# Antibody recognition of a dephospho-CoA kinase

A surface that mixes charged side chains, exposed backbone and nonpolar patches requires a binder to cover the patches without stranding the polar groups. The GTP-dependent dephospho-CoA kinase of Pyrobaculum arsenaticum posed this problem to an antibody Fv. All structures and binding effects described here were computed, not measured.

Target sequence: MTCYKLSRRRDLFAFPYPLTVWRDPPRSVEVVRDFVESYDIRHIYTVGDVVTRNFLEYGLAPTSVAVDEKTRRGIKVEGLGLYKRVIRVNNPPGYITEEAWAAVEEAVEGGVLIKVDGEEDMLSLAFIKLAPPRSVVAYGHYLGALVAIPVDWYRDSILRLFNYLEQCQQKA

Starting Fv: VH: EVQLLESGGDLVQPGGSLRLSCAASGFTFSSYAMSWVRQAPGKGLEWVSAISGSGGRTNYADSVKGRFTISRDNSQNTLYLQMNSLRVEDTAVYICAKDWGYRYGYFDYWGQGTLVTVSS VL: DIQMTQSPSSLSASVGDRVTITCRASQGISSWLAWFQQKPGKAPKSLIYAASKLQSKVPTQFSGSGSGTDFTLTISSLQPEDFATYYCQQYYDYPYTFGGGTKVEIK

Predicted structure:
């Protein structure tokens, strides 16, 4: 997969796409769990340290996860040791690098912890593109909400955001 | 570390009932789906039932639907299998298995099992 | 239900031999297939998930391949500790189903 970088229309990447849950955990996780059970969702992918911690802590273990390398000491994610395959990638802010694509290609099959040196938030788009049917991709919204994208319903709509990315030369 | 300890296997007569338990430790129990898998003596593995992390969704093999009930108590970290109307063909070692995720379908940890014998 | 046909049902081989076990699904299951090893009196042990991905701490003589309906477990150089029965399992859809098993006997 080709390297991409955010070029324009950053406001569209910050839009609170469905399903957006405006509740604090654990209630935010409980809403997603109800959706997962009601619609027989099979795969859950979390992008971000806080989302991943909340899902693991509040009873919704993800299939694979992506977190950044620069976790401050006050932000620890318990339960990451159960992800036996660990992939480390470099991913600068606003990028989806070739190595990030390769890591997500492996992670959608399950059991992977991606450790990102840089920023992991753009990897949510890679997960949305590559996730199998019956998947949810969850990440945090900058206003404090939980965003959970059921790919069967919203993949194509979200992938239009690639129109606002530019292809890049390999940058690690 | 993950441990799964089954108990409750016994000798019962056809038509009888039995309740199996699986004590779990080493992970956040409520975050993961759980399954029962059985193995008849000298035979292969057969998936029996699965339950979601919350207990809100259950699935059963056709051979046990209507007779077996899977449940869990997340406050006690315990998985259960209530087996009613037992038949000779239910004779097996029953094994508790942890799903890799909330509902992935791949089992990363297995218990040792508990033997159920159904015999006249 | 998705039937898993595993072959052979048993085989005998010498230490160092290359061993190939096959598993066929009655319908397409993409790559949602696992391989397990079970020794007598022991719980199954996970070897391979997603058809080809090695579980952690699994020795590198084990490999898996295939997609769709036809899958293969290969032991590239059989070791004495590899005496066991091997099962494939599909996890594409409920009910999850296993192959009939392949008993590997070492001479």
């Amino acid at each position: 997969m080709t390297c991409y970088k955010l070029s324009r229309r950053r406001d569209l990447f910050a839009f609170p796409y469905p399903l957006t849950v405006w509740r604090d955990p654990p209630r935010s996780v409980e809403v997603v769990r109800d959706f997962v059970e009601s619609y027989d969702i099979r795969h859950i992918y979390t992008v971000g340290d806080v989302v991943t911690r909340n899902f693991l802590e509040y009873g919704l273990a993800p299939t694979s996860v992506a977190v950044d390398e620069k976790t401050r000491r006050g932000i620890k994610v318990e339960g990451l040791g159960l992800y036996k395959r660990v992939i480390r990638v470099n991913n600068p802010p606003g990028y989806i690098t070739e190595e990030a694509w390769a890591a997500v290609e492996e992670a959608v099959e399950g059991g992977v912890l991606i450790k990102v040196d840089g920023e992991e938030d753009m990897l949510s788009l890679a997960f949305i593109k590559l996730a199998p049917p019956r998947s949810v991709v969850a990440y945090g919204h900058y206003l404090g909400a939980l965003v959970a994208i059921p790919v069967d319903w919203y993949r194509d709509s979200i992938l239009r955001l690639f129109n606002y990315l530019e292809q890049c030369q390999q940058k690690a | 570390e993950v441990q799964l300890l089954e108990s409750g296997g016994d000798l019962v007569q056809p038509g009888g009932s039995l309740r199996l338990s699986c004590a779990a430790s080493g992970f956040t129990f409520s975050s993961y789906a759980m399954s029962w898998v059985r193995q008849a003596p000298g035979k292969g593995l057969e998936w029996v039932s699965a339950i979601s992390g919350s207990g809100g969704r259950t699935n059963y093999a056709d051979s046990v639907k209507g007779r077996f009930t899977i449940s869990r108590d997340n406050s006690q970290n315990t998985l259960y299998l209530q087996m009613n109307s037992l038949r000779v063909e239910d004779t097996a070692v029953y094994i508790c298995a942890k799903d890799w995720g909330y509902r992935y379908g791949y089992f990363d940890y297995w218990g040792q099992g508990t033997l159920v014998t159904v015999s006249s | 239900d998705i039937q898993m046909t595993q072959s052979p049902s048993s085989l005998s081989a010498s230490v160092g031999d290359r061993v190939t076990i096959t598993c066929r699904a009655s319908q397409g299951i993409s790559s949602w297939l696992a391989w397990f090893q079970q020794k007598p009196g022991k719980a199954p042990k996970s070897l391979i998930y997603a058809a080809s991905k090695l579980q952690s701490k699994v020795p590198t003589q084990f490999s898996g391949s295939g997609s769709g309906t036809d899958f293969t477990l290969t032991i590239s150089s059989l070791q004495p500790e590899d005496f066991a029965t091997y099962y494939c399992q599909q996890y594409y859809d409920y009910p999850y189903t296993f192959g009939g098993g392949t008993k590997v006997e070492i001479k």

Numbering is sequential along each chain. Antibody residues are marked heavy or light; unmarked residues belong to the target.

1. Heavy Arg103Tyr slightly reduced predicted binding relative to the starting design, which remained the current lead. Arginine had formed a salt bridge with Asp40, whereas tyrosine hydrogen-bonded through its backbone to Arg42. A new salt bridge between light Asp93 and Arg134 apparently fell short of compensating.

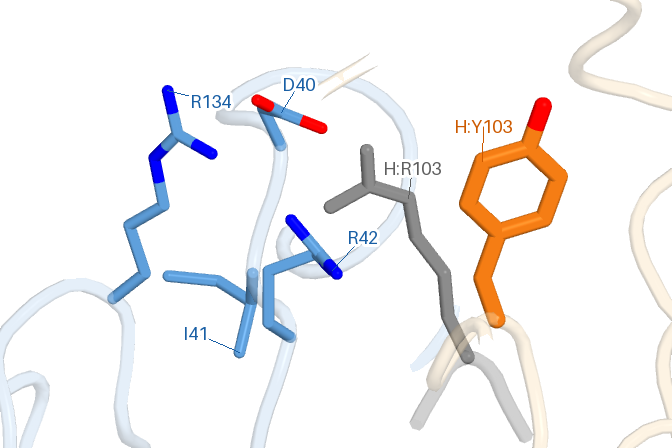
Heavy Arg103Tyr is shown with the old side chain gray, the new one orange, and target Asp40, Ile41, Arg42 and Arg134 blue. Dashes in these pictures mark polar contacts in a single prediction; some don't hold up in repeat predictions, and the text doesn't count them.

2. Heavy Gly101Leu/Arg103Trp was predicted to boost binding greatly and became the current lead. Leucine packed against Thr63, where glycine had only grazed Ala61, and tryptophan traded the Asp40 salt bridge for packing on Glu37. Added nonpolar contact plausibly outweighed the hydrogen bonds lost by heavy Ser31, although neither change could be credited alone.

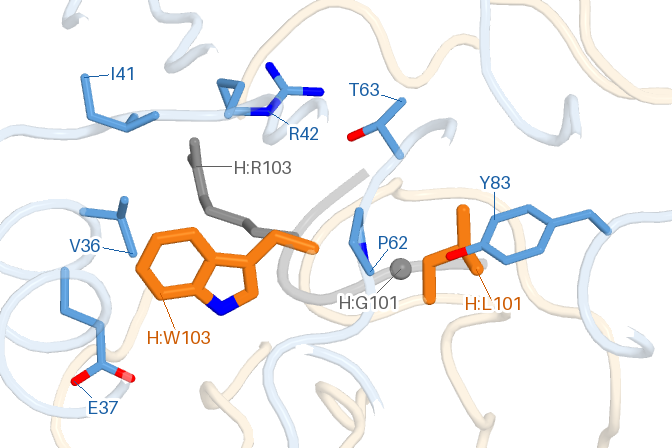
Heavy Gly101Leu/Arg103Trp is shown with Val36, Glu37, Ile41, Arg42, Pro62, Thr63 and Tyr83.

3. Heavy Leu101Ala with light Gln55Glu/Ser56Asp left predicted binding about unchanged, and the variant was set aside. Alanine gave up the packing on Thr63. The aspartate settled against Lys84, while the glutamate, like the glutamine before it, scarcely reached that lysine. Heavy Ser31 recovered its hydrogen bonds, so gains and losses may have cancelled.

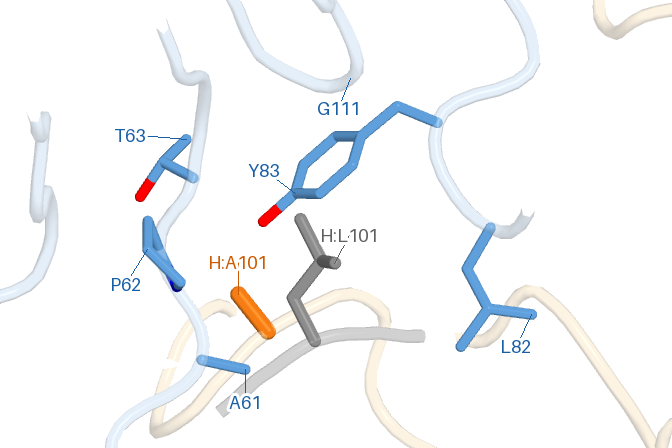
Heavy Leu101Ala is shown with Ala61, Pro62, Thr63, Leu82, Tyr83 and Gly111.

4. With heavy Leu101Phe/Trp103Phe and light Ser30Arg, predicted binding was essentially the same, and the current lead stood. Heavy Phe101 reached beyond Thr63 to Pro62, Leu82, Tyr83 and Gly111, and light Arg30 added contact with Pro132. Heavy Phe103, however, lost the packing on Glu37 and made only glancing contacts, perhaps offsetting those gains.

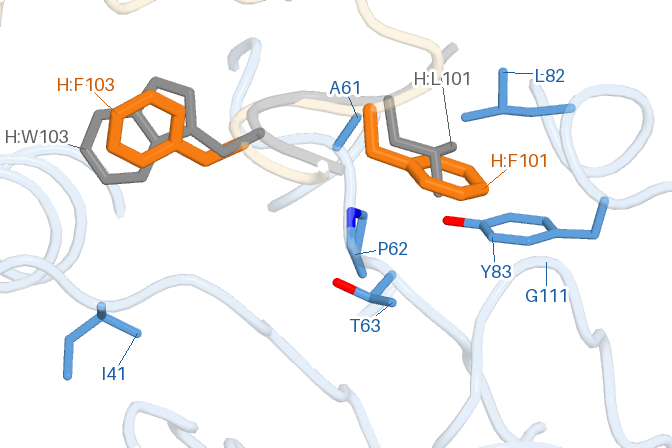
Heavy Leu101Phe/Trp103Phe appears with Ile41, Pro62, Thr63, Leu82 and Tyr83.

5. Heavy Tyr102Ser with light Trp32Phe/Tyr49Leu sharply reduced predicted binding and was discarded. Serine bonded to the backbone of Gly59 and Ala61 but lost tyrosine's packing on Arg33 and hydrogen bond to Glu37. Light Phe32 kept His43 but released Pro132, and light Leu49 lost the faint contacts of its predecessor. Less aromatic surface was a likely cause, with each change's share unknown.

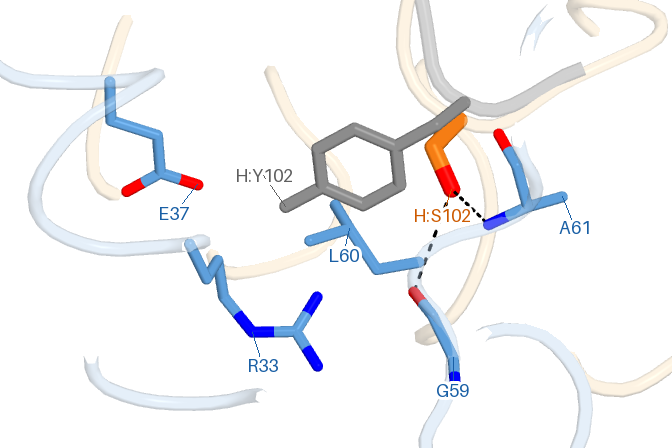
Heavy Tyr102Ser appears with Arg33, Glu37, Gly59, Leu60 and Ala61.

6. Light Tyr92Asp made little difference to predicted binding and was not retained. The backbone hydrogen bond from this position to Arg42 disappeared, as did that from light Tyr91, and the aspartate merely brushed Arg42 and Arg134. New heavy-chain contacts may have compensated.

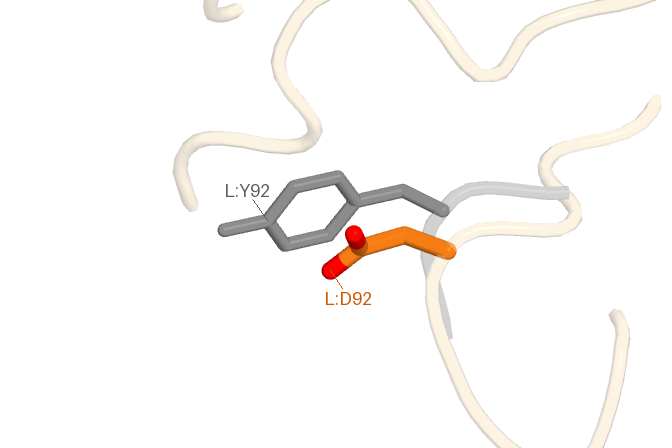
Light Tyr92Asp is shown with no target residue near enough to draw.

7. Predicted binding improved with heavy Trp103Phe and light Gln55Glu, making this variant the current lead. The smaller ring left Glu37 to lie against Val36, Ile41, Arg42 and Ile44, a largely nonpolar setting suited to phenylalanine. The glutamate turned a marginal contact with Lys84 into a salt bridge. Both changes had appeared separately in neutral variants without these firm contacts, suggesting that their value depended on context.

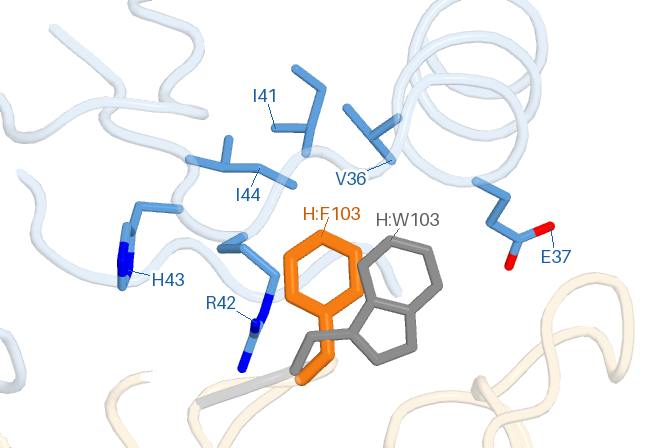
Heavy Trp103Phe is shown with Val36, Glu37, Ile41, Arg42, His43 and Ile44.

8. Heavy Leu101Met/Phe103Trp with light Ser56Asp was predicted to diminish binding and was dropped. Methionine kept Thr63 and exchanged Leu82 for Tyr83, while tryptophan left the nonpolar patch for Glu37. Losing that patch may have cost more than the new salt bridge from light Asp56 to Lys84 supplied.

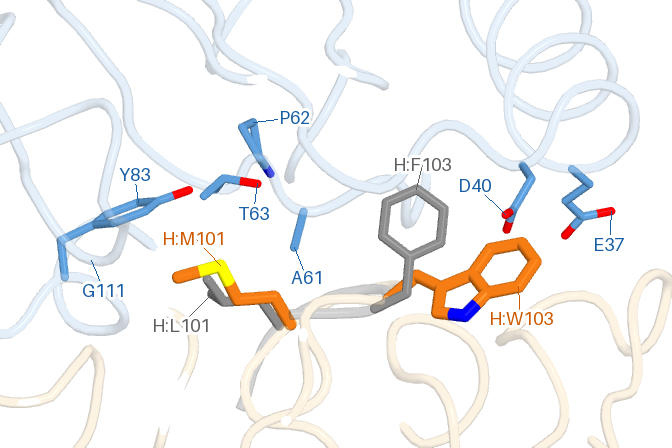
Heavy Leu101Met/Phe103Trp is shown with Glu37, Asp40, Thr63 and Tyr83.

9. For heavy Leu101Ser/Phe103Trp with light Glu55Gln, predicted binding was reduced, leaving the current lead in place. Serine lost leucine's packing on Thr63 and Leu82, tryptophan exchanged the nonpolar patch for a hydrogen bond to Asp40, and glutamine surrendered the Lys84 salt bridge. The antibody also shifted on the target, further obscuring individual effects.

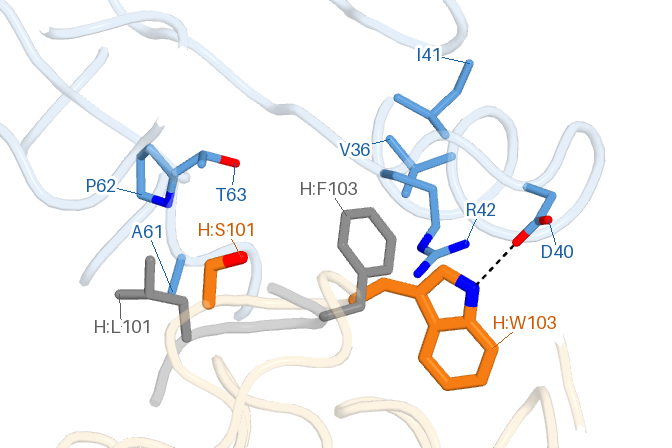
Heavy Leu101Ser/Phe103Trp appears with Val36, Asp40, Ile41, Arg42 and Thr63.

10. Heavy Leu101Val/Phe103Trp with light Glu55Gln greatly reduced predicted binding and was rejected. Valine packed against Pro62 and Thr63 but missed Leu82, tryptophan turned to Asp40, and the Lys84 bridge vanished as the antibody again moved. The contacts did not explain why this variant fared worse than its serine counterpart.

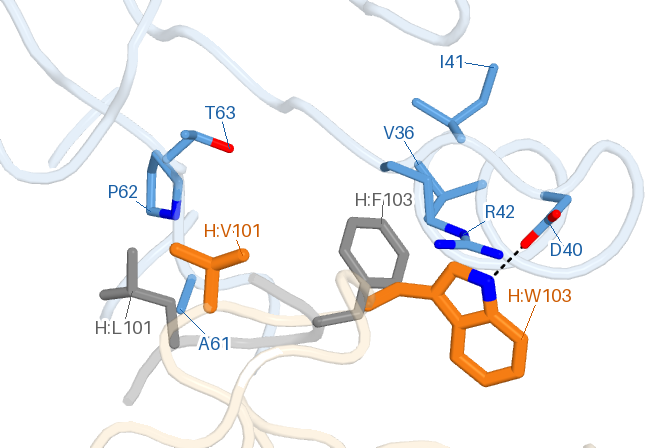
Heavy Leu101Val/Phe103Trp appears with Val36, Asp40, Ile41, Pro62 and Thr63.

11. Heavy Asn59Tyr/Leu101Phe with light Ser56Asp held predicted binding roughly level and was not adopted. Phenylalanine added Pro62, Tyr83 and Gly111 to leucine's contacts, the aspartate rested against Lys84, and the tyrosine hardly reached Asp40 and Arg42. Against this, heavy Phe103 lost Ile44 and heavy Arg57 rearranged its hydrogen bonds, possibly erasing any benefit.

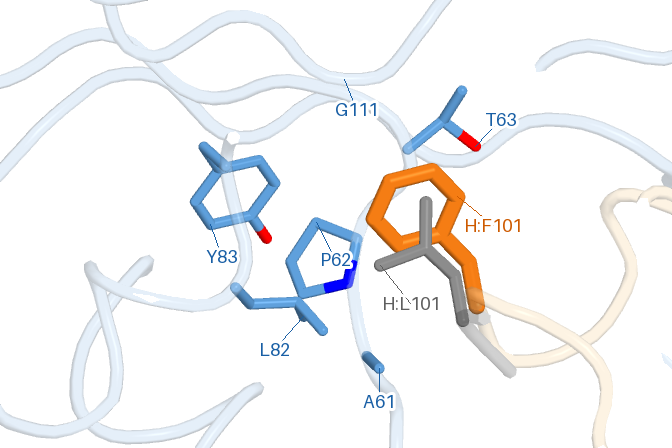
Heavy Leu101Phe is shown with Ala61, Pro62, Thr63, Leu82, Tyr83 and Gly111.

12. Heavy Thr28Lys/Ser30Arg/Leu101Phe with light Tyr92Asp slightly improved predicted binding and became the current lead. The long basic side chains reached backbone that threonine and serine had not: lysine bonded to Leu56 and Glu57, and arginine bonded to Glu57 while lying against Tyr58. Phenylalanine again spread across Pro62, Thr63, Leu82, Tyr83 and Gly111, and light Asp92 now formed a salt bridge with Arg134. Heavy Arg57 lost hydrogen bonds and its Asp40 salt bridge, which may have limited the collective gain.

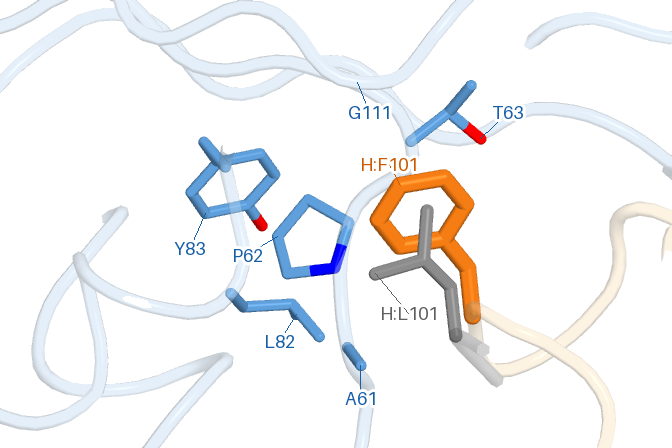
Heavy Leu101Phe appears among Ala61, Pro62, Thr63, Leu82, Tyr83 and Gly111.

13. Heavy Ser52Lys was predicted to diminish binding slightly, so serine stayed. Lysine kept the packing on Glu37 but lost serine's hydrogen bond and formed no salt bridge, while heavy Arg30 let go of Glu57 and Tyr58. A short hydroxyl seemed better placed for this carboxylate than a long cation.

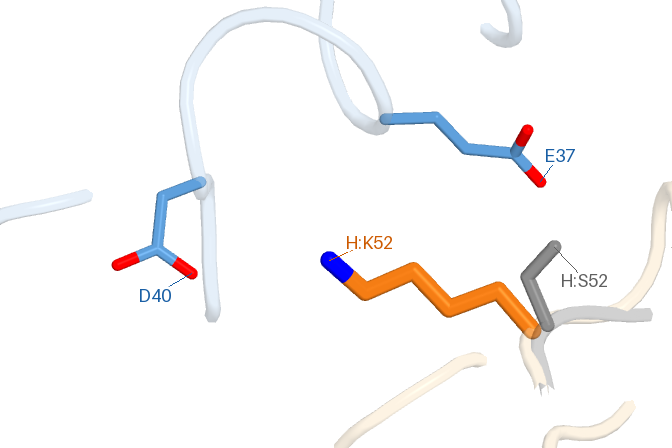
Heavy Ser52Lys is shown with Glu37 and Asp40.

14. Heavy Phe101Ala reduced predicted binding and was not kept. Alanine only skimmed Ala61, Pro62 and Thr63 and no longer reached Leu82, Tyr83 or Gly111. Heavy Tyr32 and heavy Trp100 also lost contacts with Leu82. As the sole change, it suggested that the ring's packing was worth more than the salt bridges heavy Lys28 gained with Glu57 and Glu78.

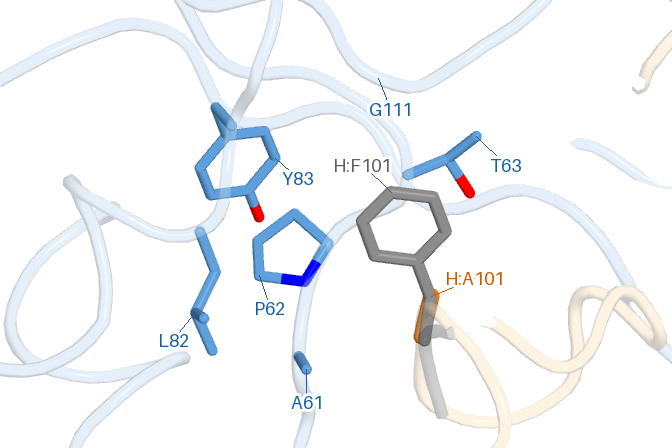
Heavy Phe101Ala is shown with Ala61, Pro62, Thr63, Leu82, Tyr83 and Gly111.

The best design was variant 12, carrying heavy Thr28Lys/Ser30Arg/Gly101Phe/Arg103Phe and light Gln55Glu/Tyr92Asp relative to the start. Its predicted binding was greatly improved overall, and its interface was modelled with confidence.

Final Fv: VH: EVQLLESGGDLVQPGGSLRLSCAASGFKFRSYAMSWVRQAPGKGLEWVSAISGSGGRTNYADSVKGRFTISRDNSQNTLYLQMNSLRVEDTAVYICAKDWFYFYGYFDYWGQGTLVTVSS VL: DIQMTQSPSSLSASVGDRVTITCRASQGISSWLAWFQQKPGKAPKSLIYAASKLESKVPTQFSGSGSGTDFTLTISSLQPEDFATYYCQQYDDYPYTFGGGTKVEIK

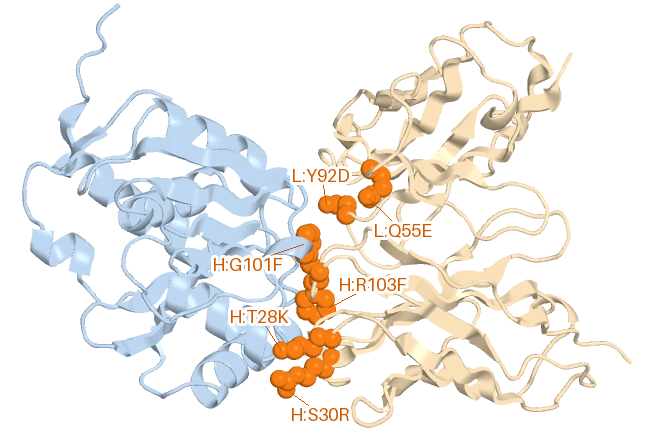
The final complex is shown with the target pale blue, the antibody pale orange and the changed side chains as orange spheres.

The predictions favored an aromatic core running from heavy Trp100 to heavy Tyr104. At heavy 101, phenylalanine covered the surface around Thr63 and Leu82 and outperformed alanine, though it was never shown to beat leucine alone. At heavy 103, phenylalanine was favored when it reached the patch around Val36. Heavy Tyr102 supplied both a ring and a hydrogen bond to Glu37, and light Trp32 covered His43 and Pro132.

Around this core, the favored combinations placed acids at light 55 and light 92, facing Lys84 and Arg134, and long hydrogen-bond donors at heavy 28 and heavy 30. The predictions argued against lysine in place of heavy Ser52, against trimming heavy Tyr102 together with the light-chain aromatics, and against restoring heavy Trp103 alongside methionine, serine or valine at heavy 101.